# Minibinder variants against the URE2 GST N-terminal domain

The target was the GST N-terminal domain of the transcriptional regulator URE2 from Saccharomyces cerevisiae.

Target sequence: EGYTLFSHRSAPNGFKVAIVLSELGFHYNTIFLDFNLGEHRAPEFVSVNPNARVPALIDHGMDNLSIWESGAILLHLVNKYYKET

Starting binder: MSRIDRFRALLDSTSERLGGRMDPPARILFAIIRRVFYRFVRARAESGGGDEEEEEMFIRILRSPLADLLDFVEYIDRQ

Here is the predicted structure of the unmutated complex.
């Protein structure tokens, strides 16, 4: 259960998703992709987000549903929280 | 006016203009943004302040979800 957040160490866009995950009390891991090594374009990540961009999220509680675009991710998380509480 | 003061004013303006138009998920996101902002402000005051670049970075981090929230509210209004 929980979430996996794909992010970049220096990018603020990943930080906003981590902030929201933490404030909602959701459990998550973070995988940092090395853009200098092209990990964002590797097949392993493109299968999660075909646009090859971070942030991207996997919701393990929903059959490993992958979600990308920061607005869509935030919407998903706050809706999930609202329904569960 | 400082960056902190301008962002506080933006949060107050958002609450005033859009507070009645936010559905429960949008209210949750807005509350998170406000809570994290005031936590940062308190921590800076207790540590005797910080540099201007740290403040600017933090404000940029919070502007992004606020922009997402504003888009969210506008989308709901069209429904």
């Amino acid at each position: 259960e929980g979430y996996t957040l794909f992010s970049h160490r220096s990018a603020p866009n990943g930080f906003k998703v981590a902030i929201v995950l933490s404030e909602l009390g959701f459990h998550y891991n973070t995988i940092f992709l090395d853009f200098n090594l092209g990990e964002h374009r590797a097949p392993e990540f493109v299968s999660v987000n075909p646009n090859a961009r971070v942030p991207a999220l996997i919701d393990h509680g929903m059959d490993n549903l992958s979600i990308w675009e920061s607005g869509a991710i935030l919407l998903h998380l706050v809706n999930k929280y609202y329904k569960e509480t | 006016m400082s960056r902190i003061d301008r962002f506080r004013a933006l949060l107050d303006s958002t609450s005033e203009r859009l507070g009645g138009r936010m559905d429960p998920p949008a209210r949750i996101l807005f509350a998170i943004i406000r809570r994290v902002f005031y936590r940062f402000v308190r921590a800076r005051a207790e540590s005797g302040g910080g540099d201007e670049e740290e403040e600017e970075m933090f404000i940029r981090i919070l502007r992004s979800p606020l922009a997402d929230l504003l888009d969210f509210v506008e989308y709901i209004d069209r429904q």

All structures and outcomes here were predicted by a model, not measured, and real binding may differ.

## Trial 1: M to F at position 57, F to Y at 72

In the binder's third helix, M57 had no steady target contact, while F72 rested on target L75. The double mutant scored above the starting design and became the template, the design on which further mutations were made. F57 reached target F15, and Y72 stayed on target L75. Pairing aromatic rings may have helped, but so may the added hydroxyl.

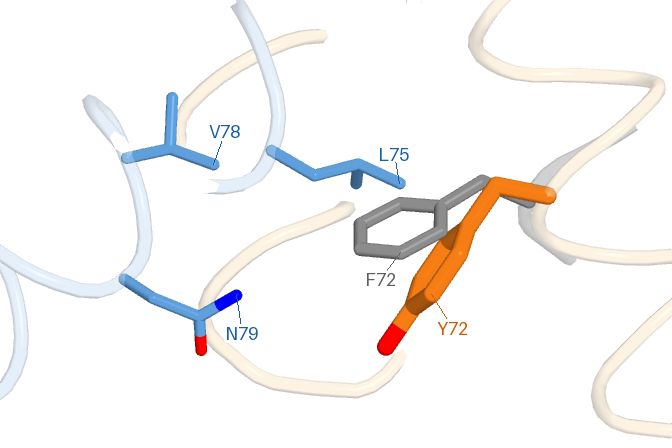
F to Y at position 72, with the old side chain in gray, the new one in orange, and target L75, V78 and N79 in blue. Only one of the repeated predictions is pictured each time, with dashes for its possible hydrogen bonds; the description keeps to bonds found in a majority of the models.

## Trial 2: P to Y at position 25, I to F at 28, I to E at 61, S to E at 64

In the binder's second helix, P25 touched target N79, and I28 lay against target V78, Y81 and Y82. In its third, I61 covered target P12 and F15, and S64 hydrogen-bonded to target N13 and K16. The variant scored far below the template and could not be placed reliably. A charge on a hydrophobic patch or crowding by the new rings could have been responsible.

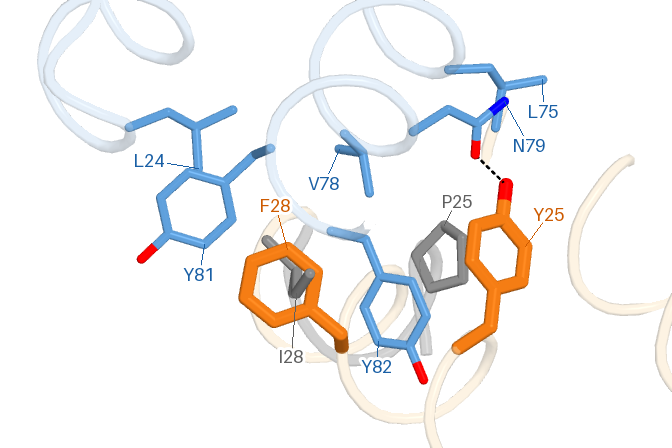
I to F at position 28 and P to Y at 25, near target V78, N79, Y81 and Y82.

## Trial 3: G to P at position 20

G20, in the binder's first helix, made no lasting contact with the target. The mutant scored about level with the template and was not kept. Proline made none either, although binder F57 gained target P12 and binder S64 lost its hydrogen bond to target N13.

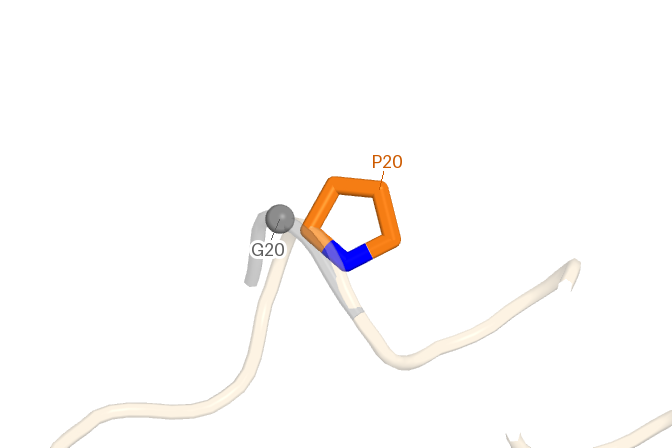
G to P at position 20, with no target residue close enough to draw.

## Trial 4: R to A at position 39

R39, in the binder's second helix, formed a salt bridge with target E23. With alanine there, the design scored below the template. The short, neutral side chain no longer reached the target, so the missing charge pair was the likely cost.

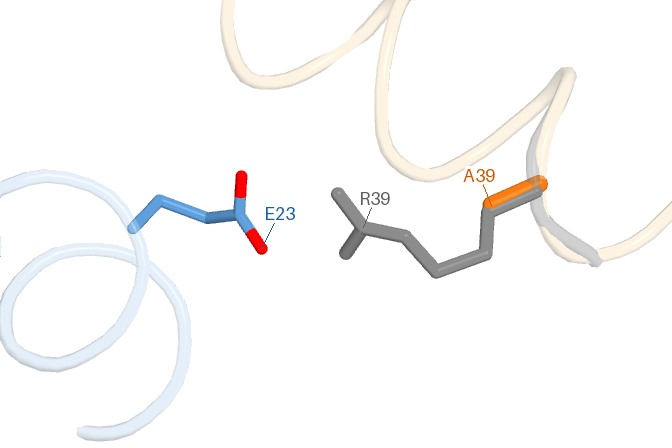
R to A at position 39, beside target E23.

## Trial 5: P to Y at position 24, F to W at 57, D to L at 68, Y to D at 72

Binder P24, F57 and Y72 touched target Y82, F15 and L75, respectively. Binder D68 formed a salt bridge with target K16 and lay against target G71 and L74. Together the mutations scored far below the template. Binder Y24, W57 and L68 preserved the packing, but the salt bridge vanished, D72 left target L75, and S64 lost its hydrogen bond to target N13. Any of these losses might have mattered.

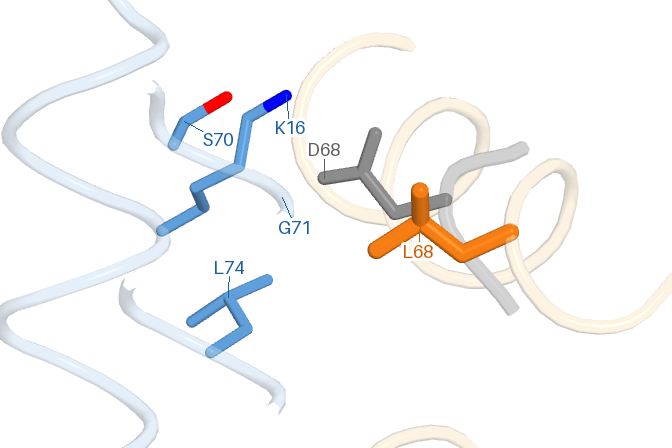
D to L at position 68, among target K16, S70, G71 and L74.

## Trial 6: D to N at position 23, A to E at 45, R to E at 60, R to S at 63

Of these binder residues, only R60 reached the target, grazing its P12. The variant scored much like the template, which stayed in place. Binder E60 settled against target P12 and the others remained out of contact, suggesting that these sites tolerated changes of charge.

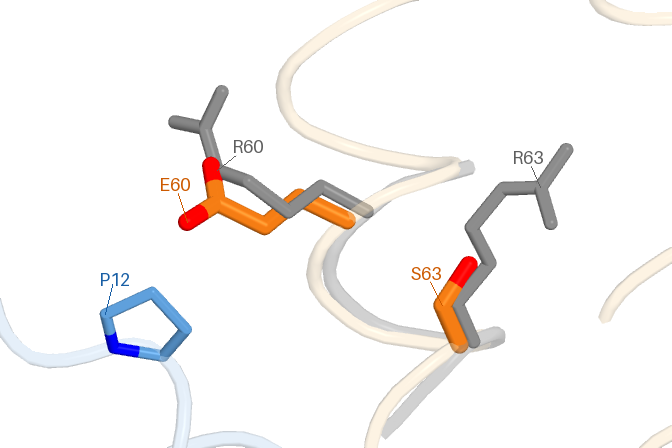
R to E at position 60 and R to S at 63, with target P12.

## Trial 7: P to Y at position 24, I to E at 28, D to W at 68, Y to M at 72

Binder P24 and I28 sat on the patch around target Y82, D68 paired with target K16, and Y72 touched target L75. This set scored far below the template, and no dependable binding arrangement emerged. Burying a glutamate at 28 or fitting a tryptophan at 68 may have been costly, though neither was tested alone.

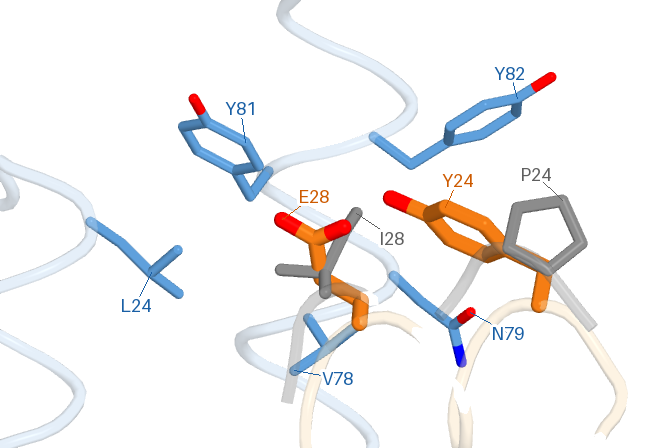
I to E at position 28 and P to Y at 24, near target V78, Y81 and Y82.

## Trial 8: P to G at position 24, D to S at 68

Binder P24 leaned on target Y82, while D68 engaged target K16, G71 and L74. The smaller residues scored far below the template. G24 only brushed target Y82, and S68 offered target K16 a hydrogen bond in place of the salt bridge. Reduced packing probably contributed, and flexible glycine may have loosened the start of the second helix.

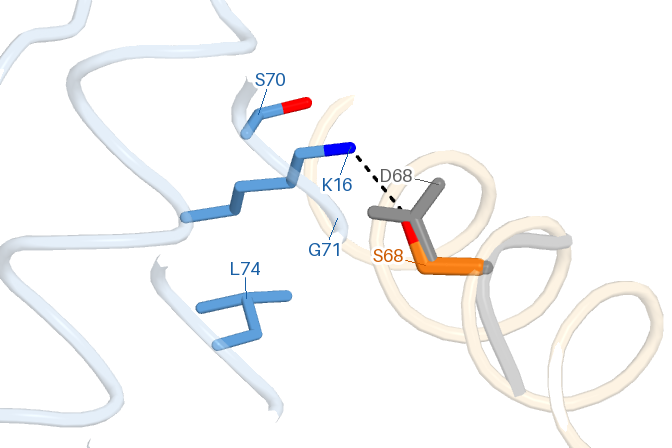
D to S at position 68, with target K16, S70, G71 and L74.

## Trial 9: P to L at position 24, P to T at 25, I to M at 28, I to Y at 32

Binder P24, P25 and I28 together covered target V78, N79, Y81 and Y82, and I32 nestled among target V20, E23 and L24. The result scored far below the template. Its placement was too uncertain for contacts to be read, but this helix face may have depended on the shapes of its prolines and isoleucines.

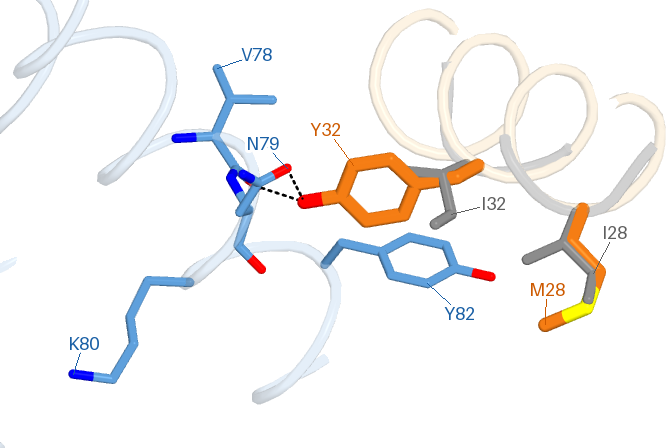
I to Y at position 32 and I to M at 28, with the old binder laid onto the new pose near target V78, N79, K80 and Y82.

## Trial 10: I to V at position 32, F to Y at 57, I to F at 61, D to Y at 68

Binder I32 touched target V20, E23 and L24, F57 and I61 shared target F15, and D68 paired with target K16. Scoring far below the template, the variant had no reliable position on the target. Larger rings at 61 and 68 may have crowded the interface, though no single cause could be assigned.

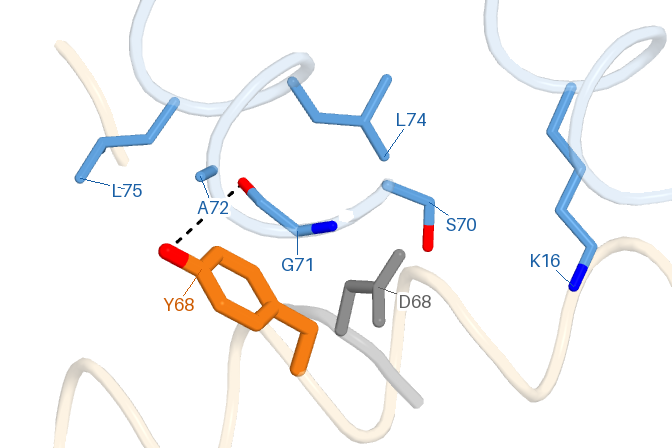
D to Y at position 68, near target K16, G71, L74 and L75.

## Trial 11: D to E at position 5, L to Y at 18, F to M at 58, R to E at 60

Binder R60 skimmed target P12, and the other three had no steady target contact. The variant scored slightly above the template and replaced it. None of the new residues touched the target consistently, so the contacts did not explain the gain.

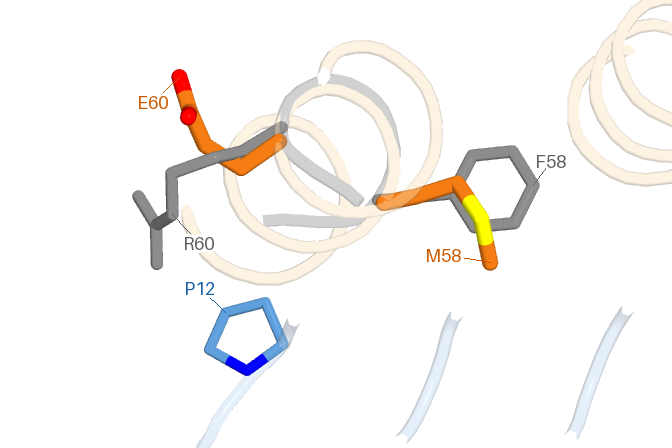
R to E at position 60 and F to M at 58, with target P12.

## Trial 12: R to D at position 39, D to T at 68

Binder R39 paired with target E23, while D68 paired with target K16, hydrogen-bonded to target S70 and touched target G71. The double mutant scored about even with the template and was set aside. Both salt bridges disappeared, but T68 lay against target G71 and L75, and binder L29, I61 and P65 found new contacts as some others lapsed. This repacking may have offset the loss.

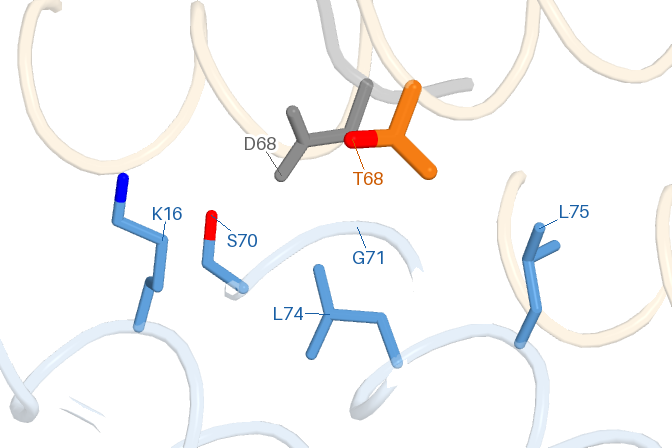
D to T at position 68, among target K16, S70, G71, L74 and L75.

## Trial 13: R to Y at position 39, Y to I at 72

Binder R39 held its salt bridge to target E23, and Y72 rested on target L75. The pair of mutations scored below the template. Y39 hardly reached target E23, while I72 still met target L75. The lost charge pair was a plausible cause, although binder I32 and F57 also slipped off target V20 and F15.

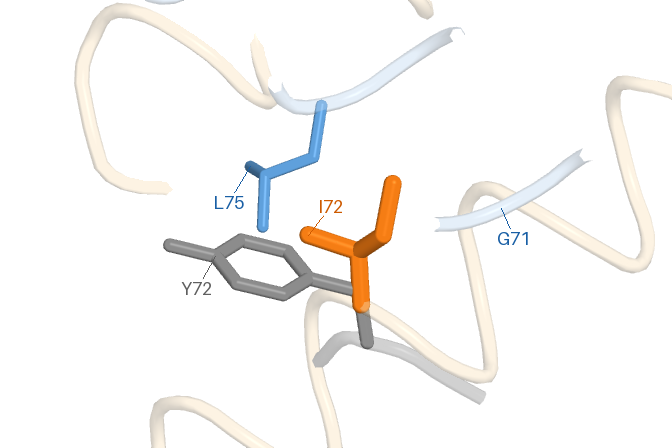
Y to I at position 72, beside target G71 and L75.

## Trial 14: Y to L at position 18, G to D at 50, E to D at 52, Y to F at 72

Among these binder residues, only Y72 had a steady partner, target L75. The variant scored below the template. F72 spread across target G71, L74 and L75, but binder D68 lost its hydrogen bond to target S70. Tyrosine may have suited position 72 despite touching less, although the other mutations could also have counted.

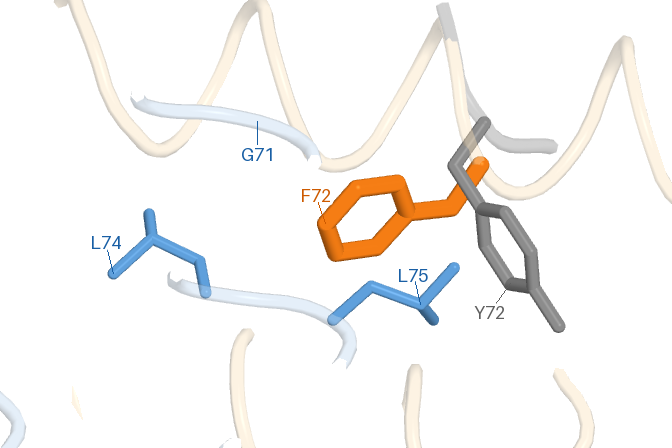
Y to F at position 72, with target G71, L74 and L75.

## Trial 15: S to E at position 15, D to A at 77

Binder S15 and D77, in the first and third helices, lay outside the interface. The variant scored on a par with the template and was not adopted. Neither new residue reached the target, which probably explained the indifference.

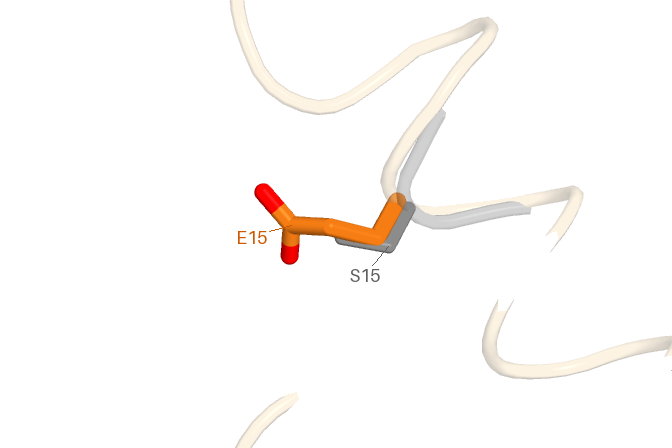
S to E at position 15, with no target residue near enough to show.

## Trial 16: R to E at position 39

This mutation reversed the charge of binder R39, a partner of target E23. It scored below the template. E39 made no steady contact, and the salt bridge from binder D68 to target K16 also broke. Aspartate at 39 had been tolerated alongside T68, so uncompensated loss of the charge pairs seemed a likelier reason than repulsion alone.

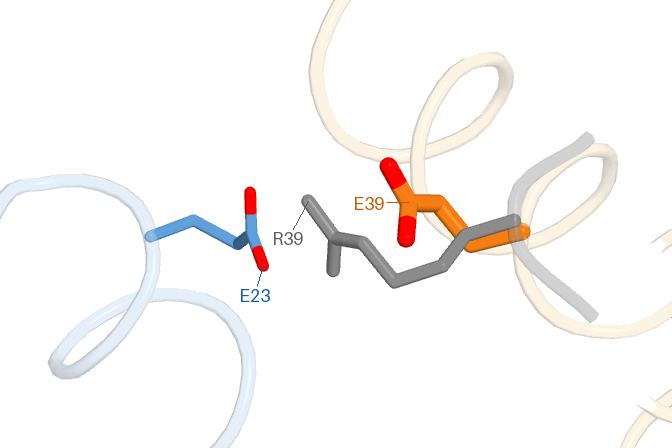
R to E at position 39, beside target E23.

## Trial 17: P to L at position 65

P65, within the binder's third helix, touched target K16. Leucine scored above the template, and this variant took its place. L65 kept that contact and added target L74, while binder I61 also reached target K16. A few contacts elsewhere lapsed, but leucine probably filled the hydrophobic space more fully and supplied the helical backbone hydrogen bond that proline cannot donate.

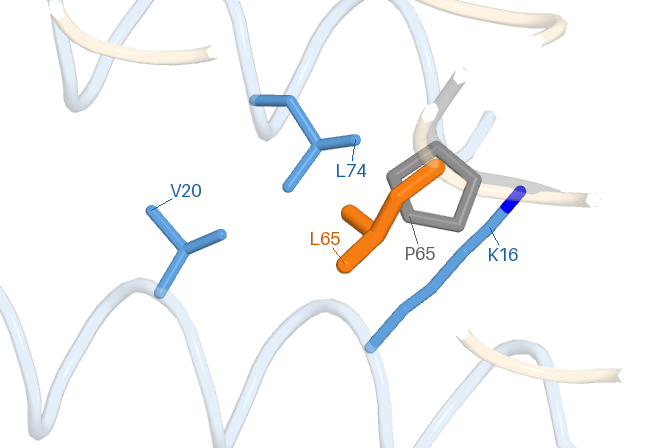
P to L at position 65, with target K16, V20 and L74.

## Trial 18: P to V at position 24, F to I at 57, E to V at 60, S to Y at 64

Binder P24 touched target Y82, F57 covered target S10, P12 and F15, E60 met target P12, and S64 hydrogen-bonded to target N13 and K16. The combination scored slightly below the template. Both valines kept the earlier contacts, I57 lost touch, and Y64 lay against target P12, N13 and K16 without the hydrogen bonds. Its broader packing may have softened those losses.

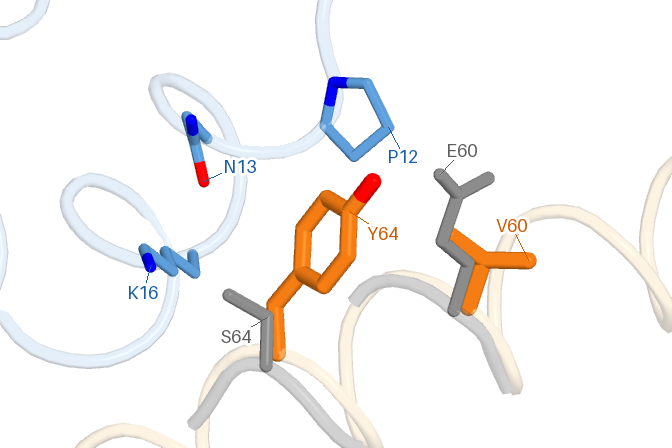
S to Y at position 64 and E to V at 60, near target P12, N13 and K16.

## Trial 19: F to M at position 57

Binder F57, lying on target S10, P12 and F15, reverted to the starting residue. The mutant scored about the same as the template, which was retained. M57 only grazed target F15, while binder P25 regained target V78. The ring apparently added little here, hinting that Y72 had mattered more in the first trial.

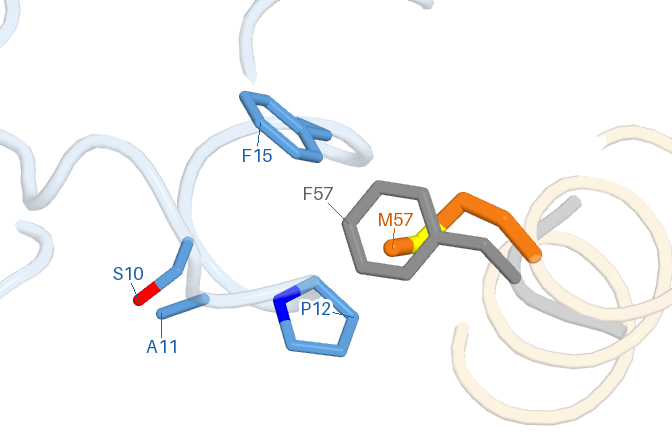
F to M at position 57, with target S10, A11, P12 and F15.

## The resulting design

The template from trial 17 was the best overall and scored far above the start. It carried D to E at position 5, L to Y at 18, M to F at 57, F to M at 58, R to E at 60, P to L at 65 and F to Y at 72, and its interface was predicted with confidence.

Final binder: MSRIERFRALLDSTSERYGGRMDPPARILFAIIRRVFYRFVRARAESGGGDEEEEEFMIEILRSLLADLLDYVEYIDRQ

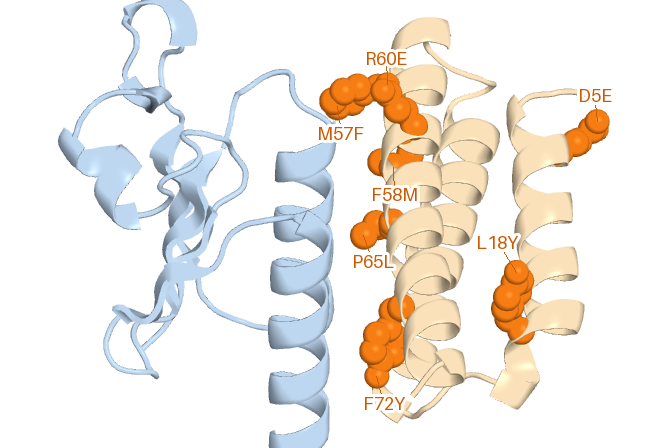
The whole final complex, with the target in pale blue, the binder in pale orange and side chains that differ from the start as orange spheres.

## What this target wants from a binder

The binder's second and third helices carried the modelled interface. On the second, the predictions favored keeping compact, nonpolar P24, P25 and I28 on the patch around target Y82, and I32 against target V20 and L24, although these were only mutated in groups. Binder R35 and R39 supplied positive charge to target E23. R35 was never varied, and replacing R39 scored below the template except alongside T68.

On the third helix, the predictions favored leucine over proline at 65, facing target K16 and L74, the only gain traced to a single mutation. Less direct evidence supported tyrosine at 72 on target L75, hydrophobic I61 on target P12 and F15, and hydrogen-bonding S64 beside target N13 and K16. Position 68 accepted aspartate or, in one combination, threonine, while 57 accepted phenylalanine or methionine.

The predictions argued against combinations that put acidic residues at binder positions 28, 61 or 72, placed large hydrophobic residues at 68, shrank 24 and 68 together, or reshaped much of the second helix's contact face at once.